# Substitutions in an antibody Fv against the copper chaperone PCu(A)C

The target, PCu(A)C from Thalassotalea: MKKILSLAFALFTFDIAAHHLIIEQPYAKETIPGSKVNSAYMVINNHSDKSLKLLSVTSPISDRIELHEHTFVDQMMKMQQVDAITIEAGDYVALQPHGYHLMIFKPKQALKAGKEIELSLYFDDGSTATIKVPVVGLSKKSNP

The starting Fv, numbered sequentially along each chain: VH: EVQLVESGGGLIQPGGSLRLSCAASGFTLSSYYMSWVRQAPGKGLEWVSVIDSDGDTYYADSVKGRFTISRDNSKNTLYLQMSSLRAEDTAVYYCARGGQRIIKYWGQGTMVTVSS VL: DIQMTQSPFTLSASVGDRVTITCRASQSFFINVNWYQQKPGKAPKLLIYANRILHSGVPSRFSGSESGTDFTLTISSLQPEDFATYYCQQRYKGKTTFGQGTKVEIK

Predicted complex (target, then binder):
Amino acid sequence: MKKILSLAFALFTFDIAAHHLIIEQPYAKETIPGSKVNSAYMVINNHSDKSLKLLSVTSPISDRIELHEHTFVDQMMKMQQVDAITIEAGDYVALQPHGYHLMIFKPKQALKAGKEIELSLYFDDGSTATIKVPVVGLSKKSNP
Amino acid sequence: EVQLVESGGGLIQPGGSLRLSCAASGFTLSSYYMSWVRQAPGKGLEWVSVIDSDGDTYYADSVKGRFTISRDNSKNTLYLQMSSLRAEDTAVYYCARGGQRIIKYWGQGTMVTVSS
Amino acid sequence: DIQMTQSPFTLSASVGDRVTITCRASQSFFINVNWYQQKPGKAPKLLIYANRILHSGVPSRFSGSESGTDFTLTISSLQPEDFATYYCQQRYKGKTTFGQGTKVEIK
């Protein structure tokens, strides 16, 4: 029960998101020298009885974050932006290399291993999840 | 508490028909993907069918055209209508909640034996 | 369709052994692997989802990893209750595929 009613709009939104979703194993890769794009990954576990769609992500670190997927066309991997990522009731979706992922364009500061960034995830039911995302070093493997 | 209870298994001759039922409790069945998974004696798990929350259905190639998954939302019950049964359909049939990515809750199974 | 080739089919081990089971997928894109444990006469139980996340209540001796098209379940120190059959599972474009299973038997 939250007792700060005057600012409850943000607390109300936080309470809704906290009760229905678990974000697991979030990470972002450190900035490759010369690159203006970073990627971020996580598993979104939907504990609710309703299908949810991730619609957008924001962060203080970037003015432009997009939802992307890899597609496989004629043995060629291509990346494309998607409007939403669906997480079915009682199920999960993985944002991972070679699958769905977040693209963070022109971060305001280079992302350095050992630091963290903040992401705010917005869903179609009006709920949000704000998370701390560790930045990990460059690797050939999926790593936190 | 989530519970799934299958029924309707038994002995049937090849070419026959049988309908399996799965009574669900502790959740609203139509909110979730619901699946049938089977296991022939001494063999591995084989996915059979799924119905999604919108009512769209999907089938393994081995059963397509012969099996129909359905639900009755007023009874919170999942069904598998099986027809043109073959010996290779002999298996324990599990009702499960899930089948998009995760299959988290499973019933105890009901045995279907297709034999002369 | 995605094929999941699980190996080994049967594995003999002693309590305390490190056990490794592998599933190889026919492609690496959009493959998230879940792992299930099944004891004789029982329904399967979820162990690991999304390649390496432990389901609630699963002991930490279980772990998962992935490299390219190879997905691995490891039991770091086998316990008596771990003798069972293990299945990997994935779903892609509306179809679900299980591996053939790995029976872990007492040596």

Every structure here was modelled, and every verdict on binding came from a prediction rather than a measurement.

## Heavy Y32V + light F29V

Following heavy Y32V + light F29V, the complex was predicted to be far less stable. In the starting design, our first template, heavy Tyr32 in CDR-H1 lay against target Asp49, Ala89 and Gly90, and light Phe29 in CDR-L1 met target Phe72 and Met77. Valine probably lacked the reach of these rings, but the mutant could not be placed reliably.

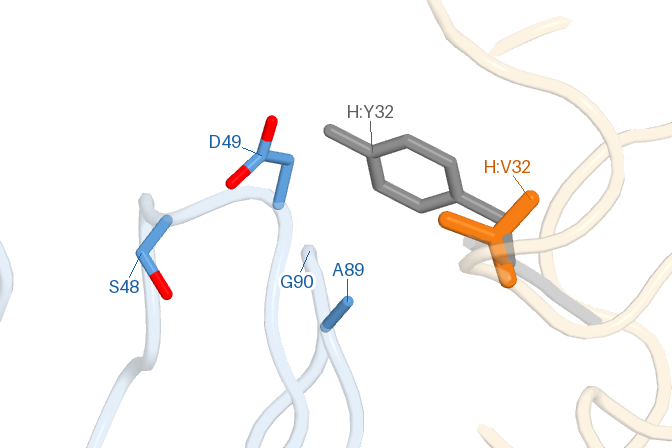
Heavy Y32V, superposed on the template's pose near target Asp49, Ala89 and Gly90, with the old side chain gray, the new one orange and the target blue. Here and below, any dashes link polar atoms that lie close in one sampled model; only those that persist from model to model count as bonds in the text.

## Heavy S31N + heavy S53T

The predicted verdict on heavy S31N + S53T was neutral, and the template stayed. Asn31 kept the serine's hydrogen bond to the backbone of target Asp49, while Thr53 in CDR-H2 only grazed target Glu88, as before. One small polar residue apparently served as well as another.

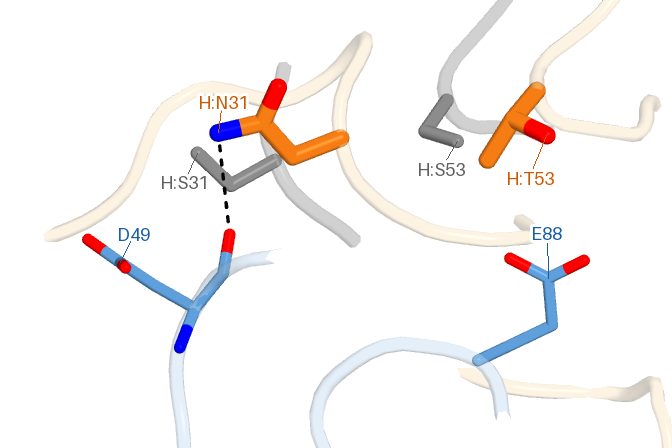
Heavy S31N + S53T beside target Asp49 and Glu88.

## Heavy Y33L + light F29A

Under heavy Y33L + light F29A, predicted affinity fell steeply. The pair removed the heavy Tyr33 ring from target Glu88 and the light Phe29 ring from target Phe72 and Met77, and no dependable pose emerged. Both mutants lacking Phe29 fared badly, although each also gave up a tyrosine.

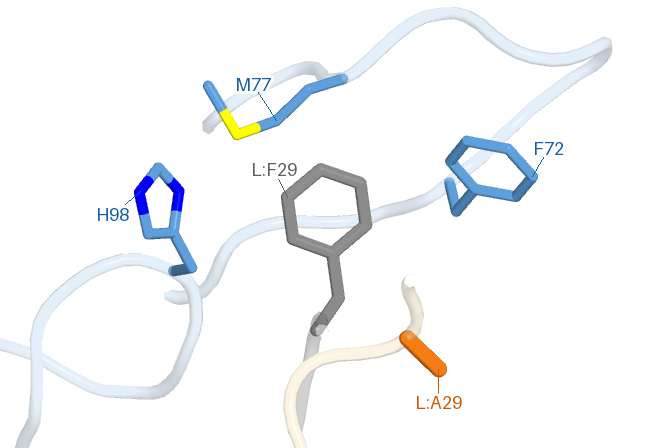
Light F29A, superposed on the template's pose near target Phe72, Met77 and His98.

## Heavy Y32H + light R52G

Heavy Y32H + light R52G left the Fv a weaker predicted binder. Heavy His32 still met target Asp49 and Ala89 but no longer reached Gly90. In CDR-L2, glycine gave up the arginine's packing against target Gln25 and its hydrogen bond to the target's Ser142 backbone. Either loss could have been responsible.

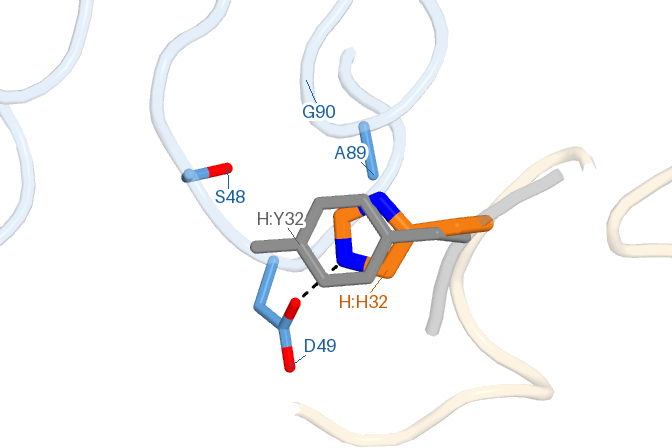
Heavy Y32H with target Asp49, Ala89 and Gly90.

## Heavy R101K + light I53H

Predicted binding after heavy R101K + light I53H was far worse than the template's. Arg101 in CDR-H3 had lain along target Tyr92 and Val93, its backbone bonded to Asp91, and light Ile53 had covered target Glu24, Gln25 and Val43. Lysine kept the charge without the flat guanidinium, and histidine made an aliphatic site polar. With the pose uncertain, I could not tell which mattered.

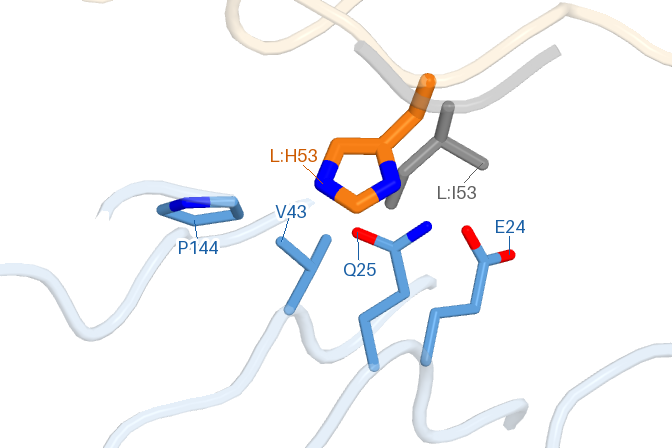
Light I53H with target Glu24, Gln25 and Val43.

## Heavy R101H + light N32F

Following heavy R101H + light N32F, the modelled complex was less stable. Heavy His101 kept the backbone bond to target Asp91 and added a bond to Tyr92's backbone, but left Val93. Light Asn32 had packed against target Tyr92 and hydrogen-bonded to Gln96; phenylalanine dropped that bond and spread onto Val43 and Ala94.

The pose shifted, perhaps to fit the ring. Heavy Tyr32 and Gln100 found new bonds to the target's backbone, but Tyr32 lost packing and light Tyr49 lost its bond to target Glu24.

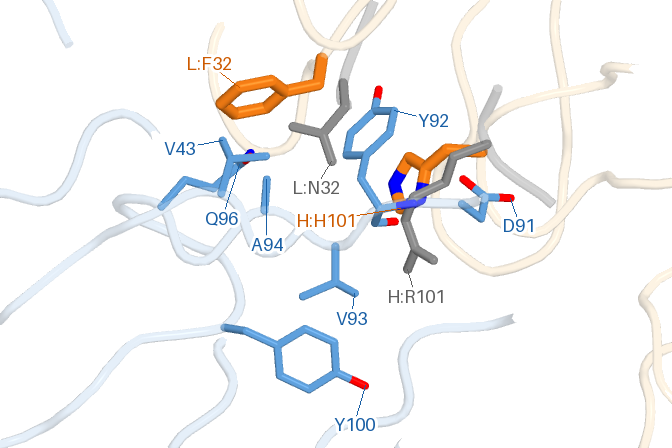
Light N32F + heavy R101H around target Asp91, Tyr92, Ala94 and Gln96.

## Light N32T

Light N32T was a predicted gain and became the template. Threonine stayed against target Tyr92 and hydrogen-bonded to it instead of Gln96, while nearby light Phe30 picked up target Thr71. A compact, branched polar residue seemed to suit this spot, perhaps by letting CDR-L1 settle against the target.

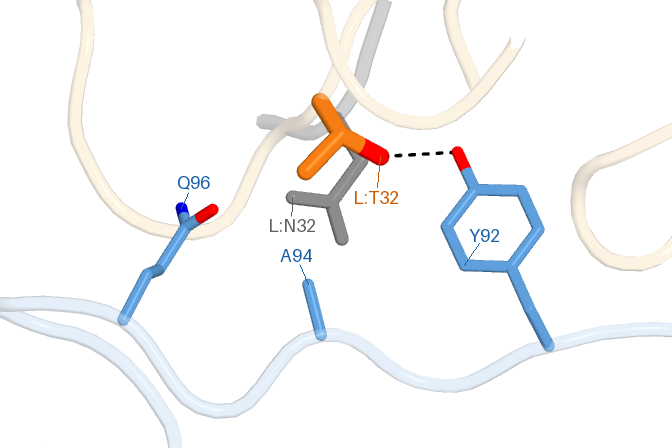
Light N32T with target Tyr92, Ala94 and Gln96.

## Light A50W

Under light A50W, expected affinity dropped sharply. Ala50 in CDR-L2 had nestled against target Val43 and Tyr92, with a hydrogen bond from its backbone to Tyr92. The mutant had no trustworthy pose, most likely because an indole could not fit where a methyl group already touched the target's strands.

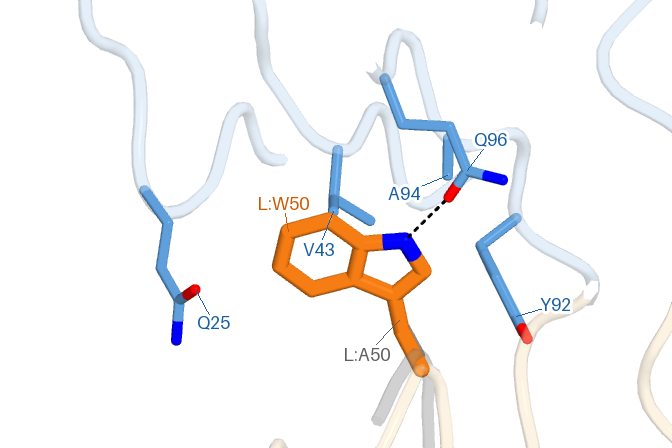
Light A50W with target Val43 and Tyr92.

## Light F30R + light Y49W

Light F30R + Y49W made the Fv a much weaker predicted binder. Phe30 had rested on target His70, Thr71 and Phe72. Tyr49, a framework residue, had hydrogen-bonded to target Glu24 and Asn45 and packed against both and Tyr92. Tryptophan lacks that hydroxyl and arginine is long and charged, but the unreliable pose left their roles unresolved.

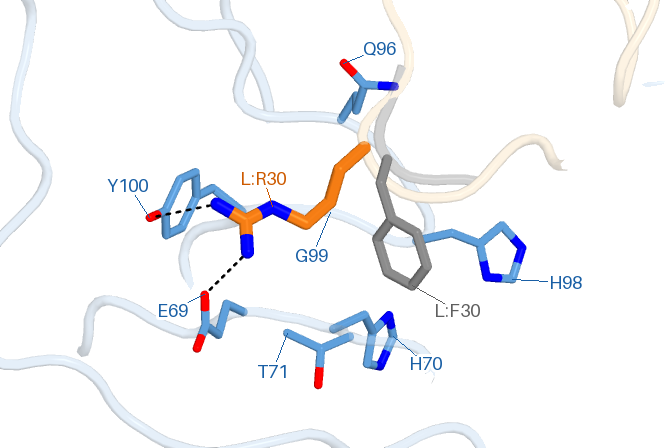
Light F30R with target Glu69, His70 and Thr71.

## Heavy S31H + heavy Y32N

Computed binding after heavy S31H + Y32N fell short of the template's. Both new residues merely brushed target Asp49 and Ala89, so Ser31's hydrogen bond and Tyr32's packing were gone. Light Tyr49 also stopped packing against target Glu24. CDR-H1 seemed to have loosened its hold on these loops.

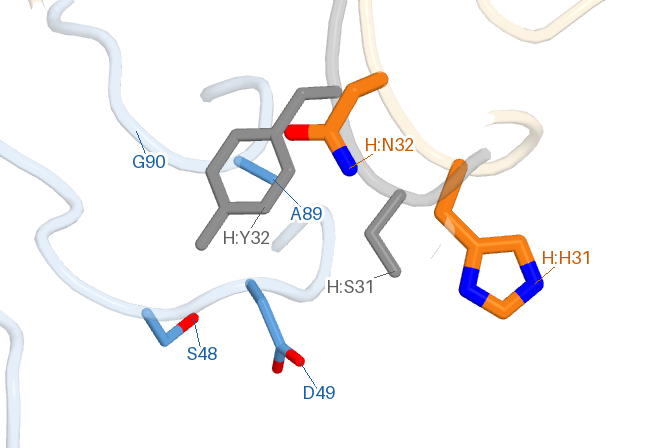
Heavy S31H + Y32N near target Asp49, Ala89 and Gly90.

## Heavy I102A + light F30H

Following heavy I102A + light F30H, the complex was predicted to be more stable, and both were carried forward. Heavy Ala102 kept the isoleucine's contact with target Tyr92 but lost its packing and backbone bond to Asp91. Light His30 moved from the phenylalanine's site to pack against target Glu69 and Gly99, bonding to the His70 backbone and, main chain to main chain, to His98.

Light Thr32 switched its bond from target Tyr92 back to Gln96, which light Asn51 now bonded too. Heavy Arg101 gained packing against target Asp91, and light Tyr49 lost its packing against Asn45. The richer polar network suggested a benefit from histidine, though neither substitution was tested alone.

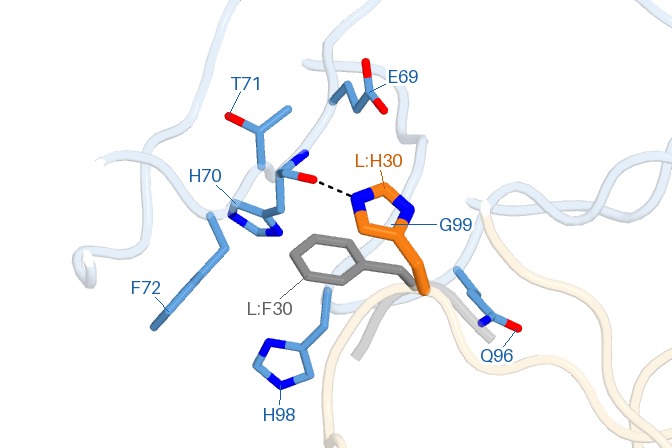
Light F30H with target Glu69, His70, His98 and Gly99.

## Heavy Q100G + heavy A102L

Heavy Q100G + A102L was computed as a gain, giving a new template. Gly100 only skimmed target Asp91, as the glutamine had. Leu102 stayed on target Tyr92 and restored the backbone bond to Asp91. Heavy Tyr33 gained a hydrogen bond to target Glu88, while heavy Arg101 stopped packing against Asp91. Glycine's flexibility, leucine's bulk or both may have seated CDR-H3 better.

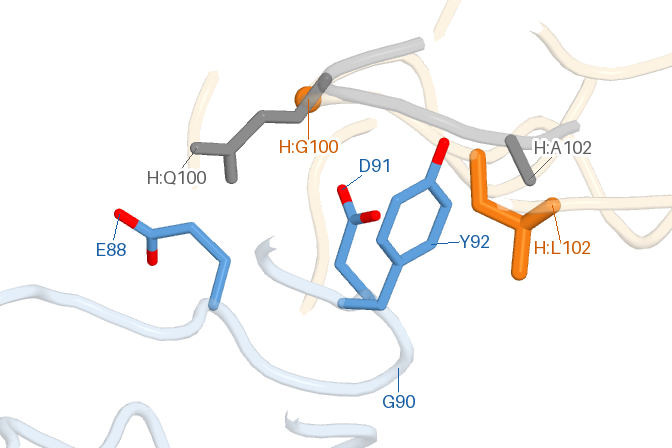
Heavy Q100G + A102L with target Glu88, Asp91 and Tyr92.

## Light Y49G

Under light Y49G, predicted affinity went down a long way. Glycine made no lasting contact, whereas the tyrosine had bonded to target Glu24 and Asn45 and packed against Glu24 and Tyr92. This single substitution showed the framework residue's importance, probably because its ring and hydroxyl together bridged the target's strands.

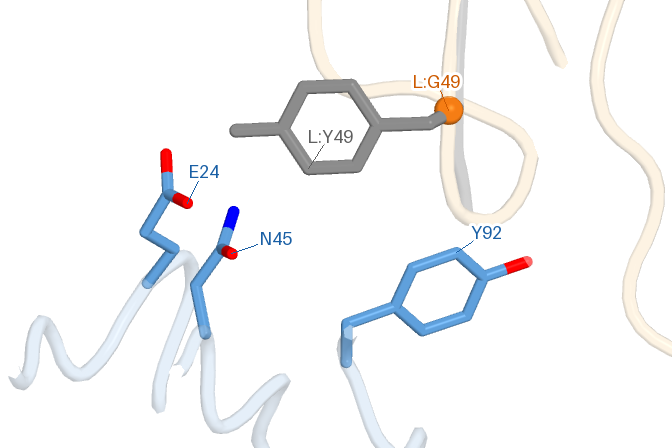
Light Y49G with target Glu24, Asn45 and Tyr92.

## Heavy Y32S

Heavy Y32S left a weaker predicted binder. Serine lost steady contact with target Asp49, Ala89 and Gly90, so a hydroxyl alone apparently could not replace the broad ring. This agreed with the valine, histidine and asparagine mutants, and here no second substitution clouded the result.

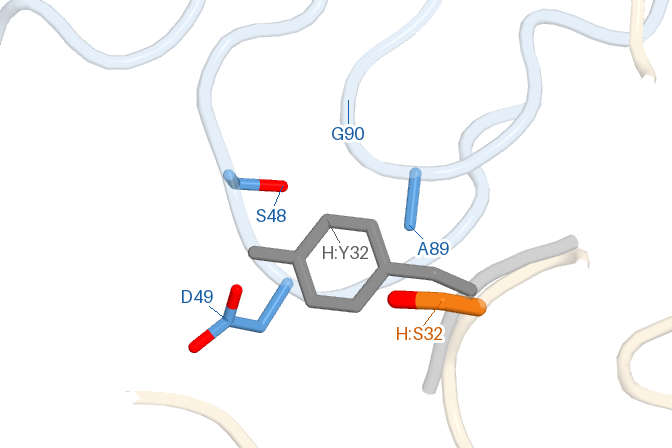
Heavy Y32S with target Asp49, Ala89 and Gly90.

## Heavy S31Y + heavy L102M

Predicted binding after heavy S31Y + L102M was on par with the template's, and neither was kept. Tyr31 leaned on target Asp49, as serine did in this template. Met102 preserved the backbone bond to target Asp91 and the Tyr92 contact, and added packing against Asp91. Both positions seemed tolerant, unless opposing effects cancelled.

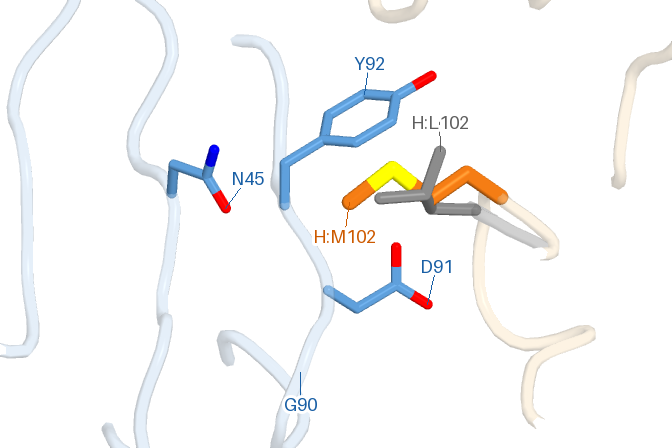
Heavy L102M with target Asp91 and Tyr92.

## The resulting design

The best design carried heavy Q100G + I102L and light F30H + N32T. It was predicted to bind far better than the starting Fv, with a confidently modelled interface.

Its sequences: VH: EVQLVESGGGLIQPGGSLRLSCAASGFTLSSYYMSWVRQAPGKGLEWVSVIDSDGDTYYADSVKGRFTISRDNSKNTLYLQMSSLRAEDTAVYYCARGGGRLIKYWGQGTMVTVSS VL: DIQMTQSPFTLSASVGDRVTITCRASQSFHITVNWYQQKPGKAPKLLIYANRILHSGVPSRFSGSESGTDFTLTISSLQPEDFATYYCQQRYKGKTTFGQGTKVEIK

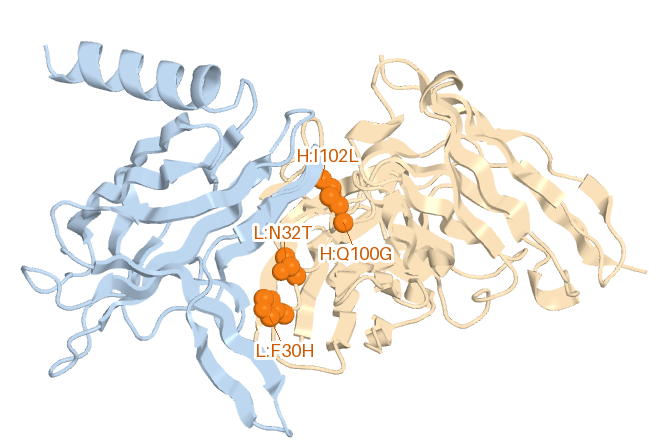
The whole final complex, with the target pale blue, the Fv pale orange and side chains that differ from the start as orange spheres.

## What the target wants

The predictions favored a binder that surrounded target Tyr92, using heavy Arg101 and Leu102 and light Thr32, Asn34, Tyr49 and Ala50, with CDR-H3 backbone bonds to target Asp91. The clearest preferences were tyrosine at light 49 for target Glu24 and Asn45, a small side chain at light 50, compact polar threonine at light 32, and tyrosine at heavy 32 over target Asp49, Ala89 and Gly90.

On the less direct evidence of paired substitutions, they favored histidine at light 30 near target Glu69 and His70, glycine at heavy 100, and leucine or methionine at heavy 102. The same kind of evidence supported keeping the rings of light Phe29 and heavy Tyr33, along with heavy Arg101 and light Arg52 and Ile53. Heavy 31 and 53 allowed some variation.

The predictions went against trimming the contacting tyrosines and against crowding a large ring into light 50, or possibly light 32.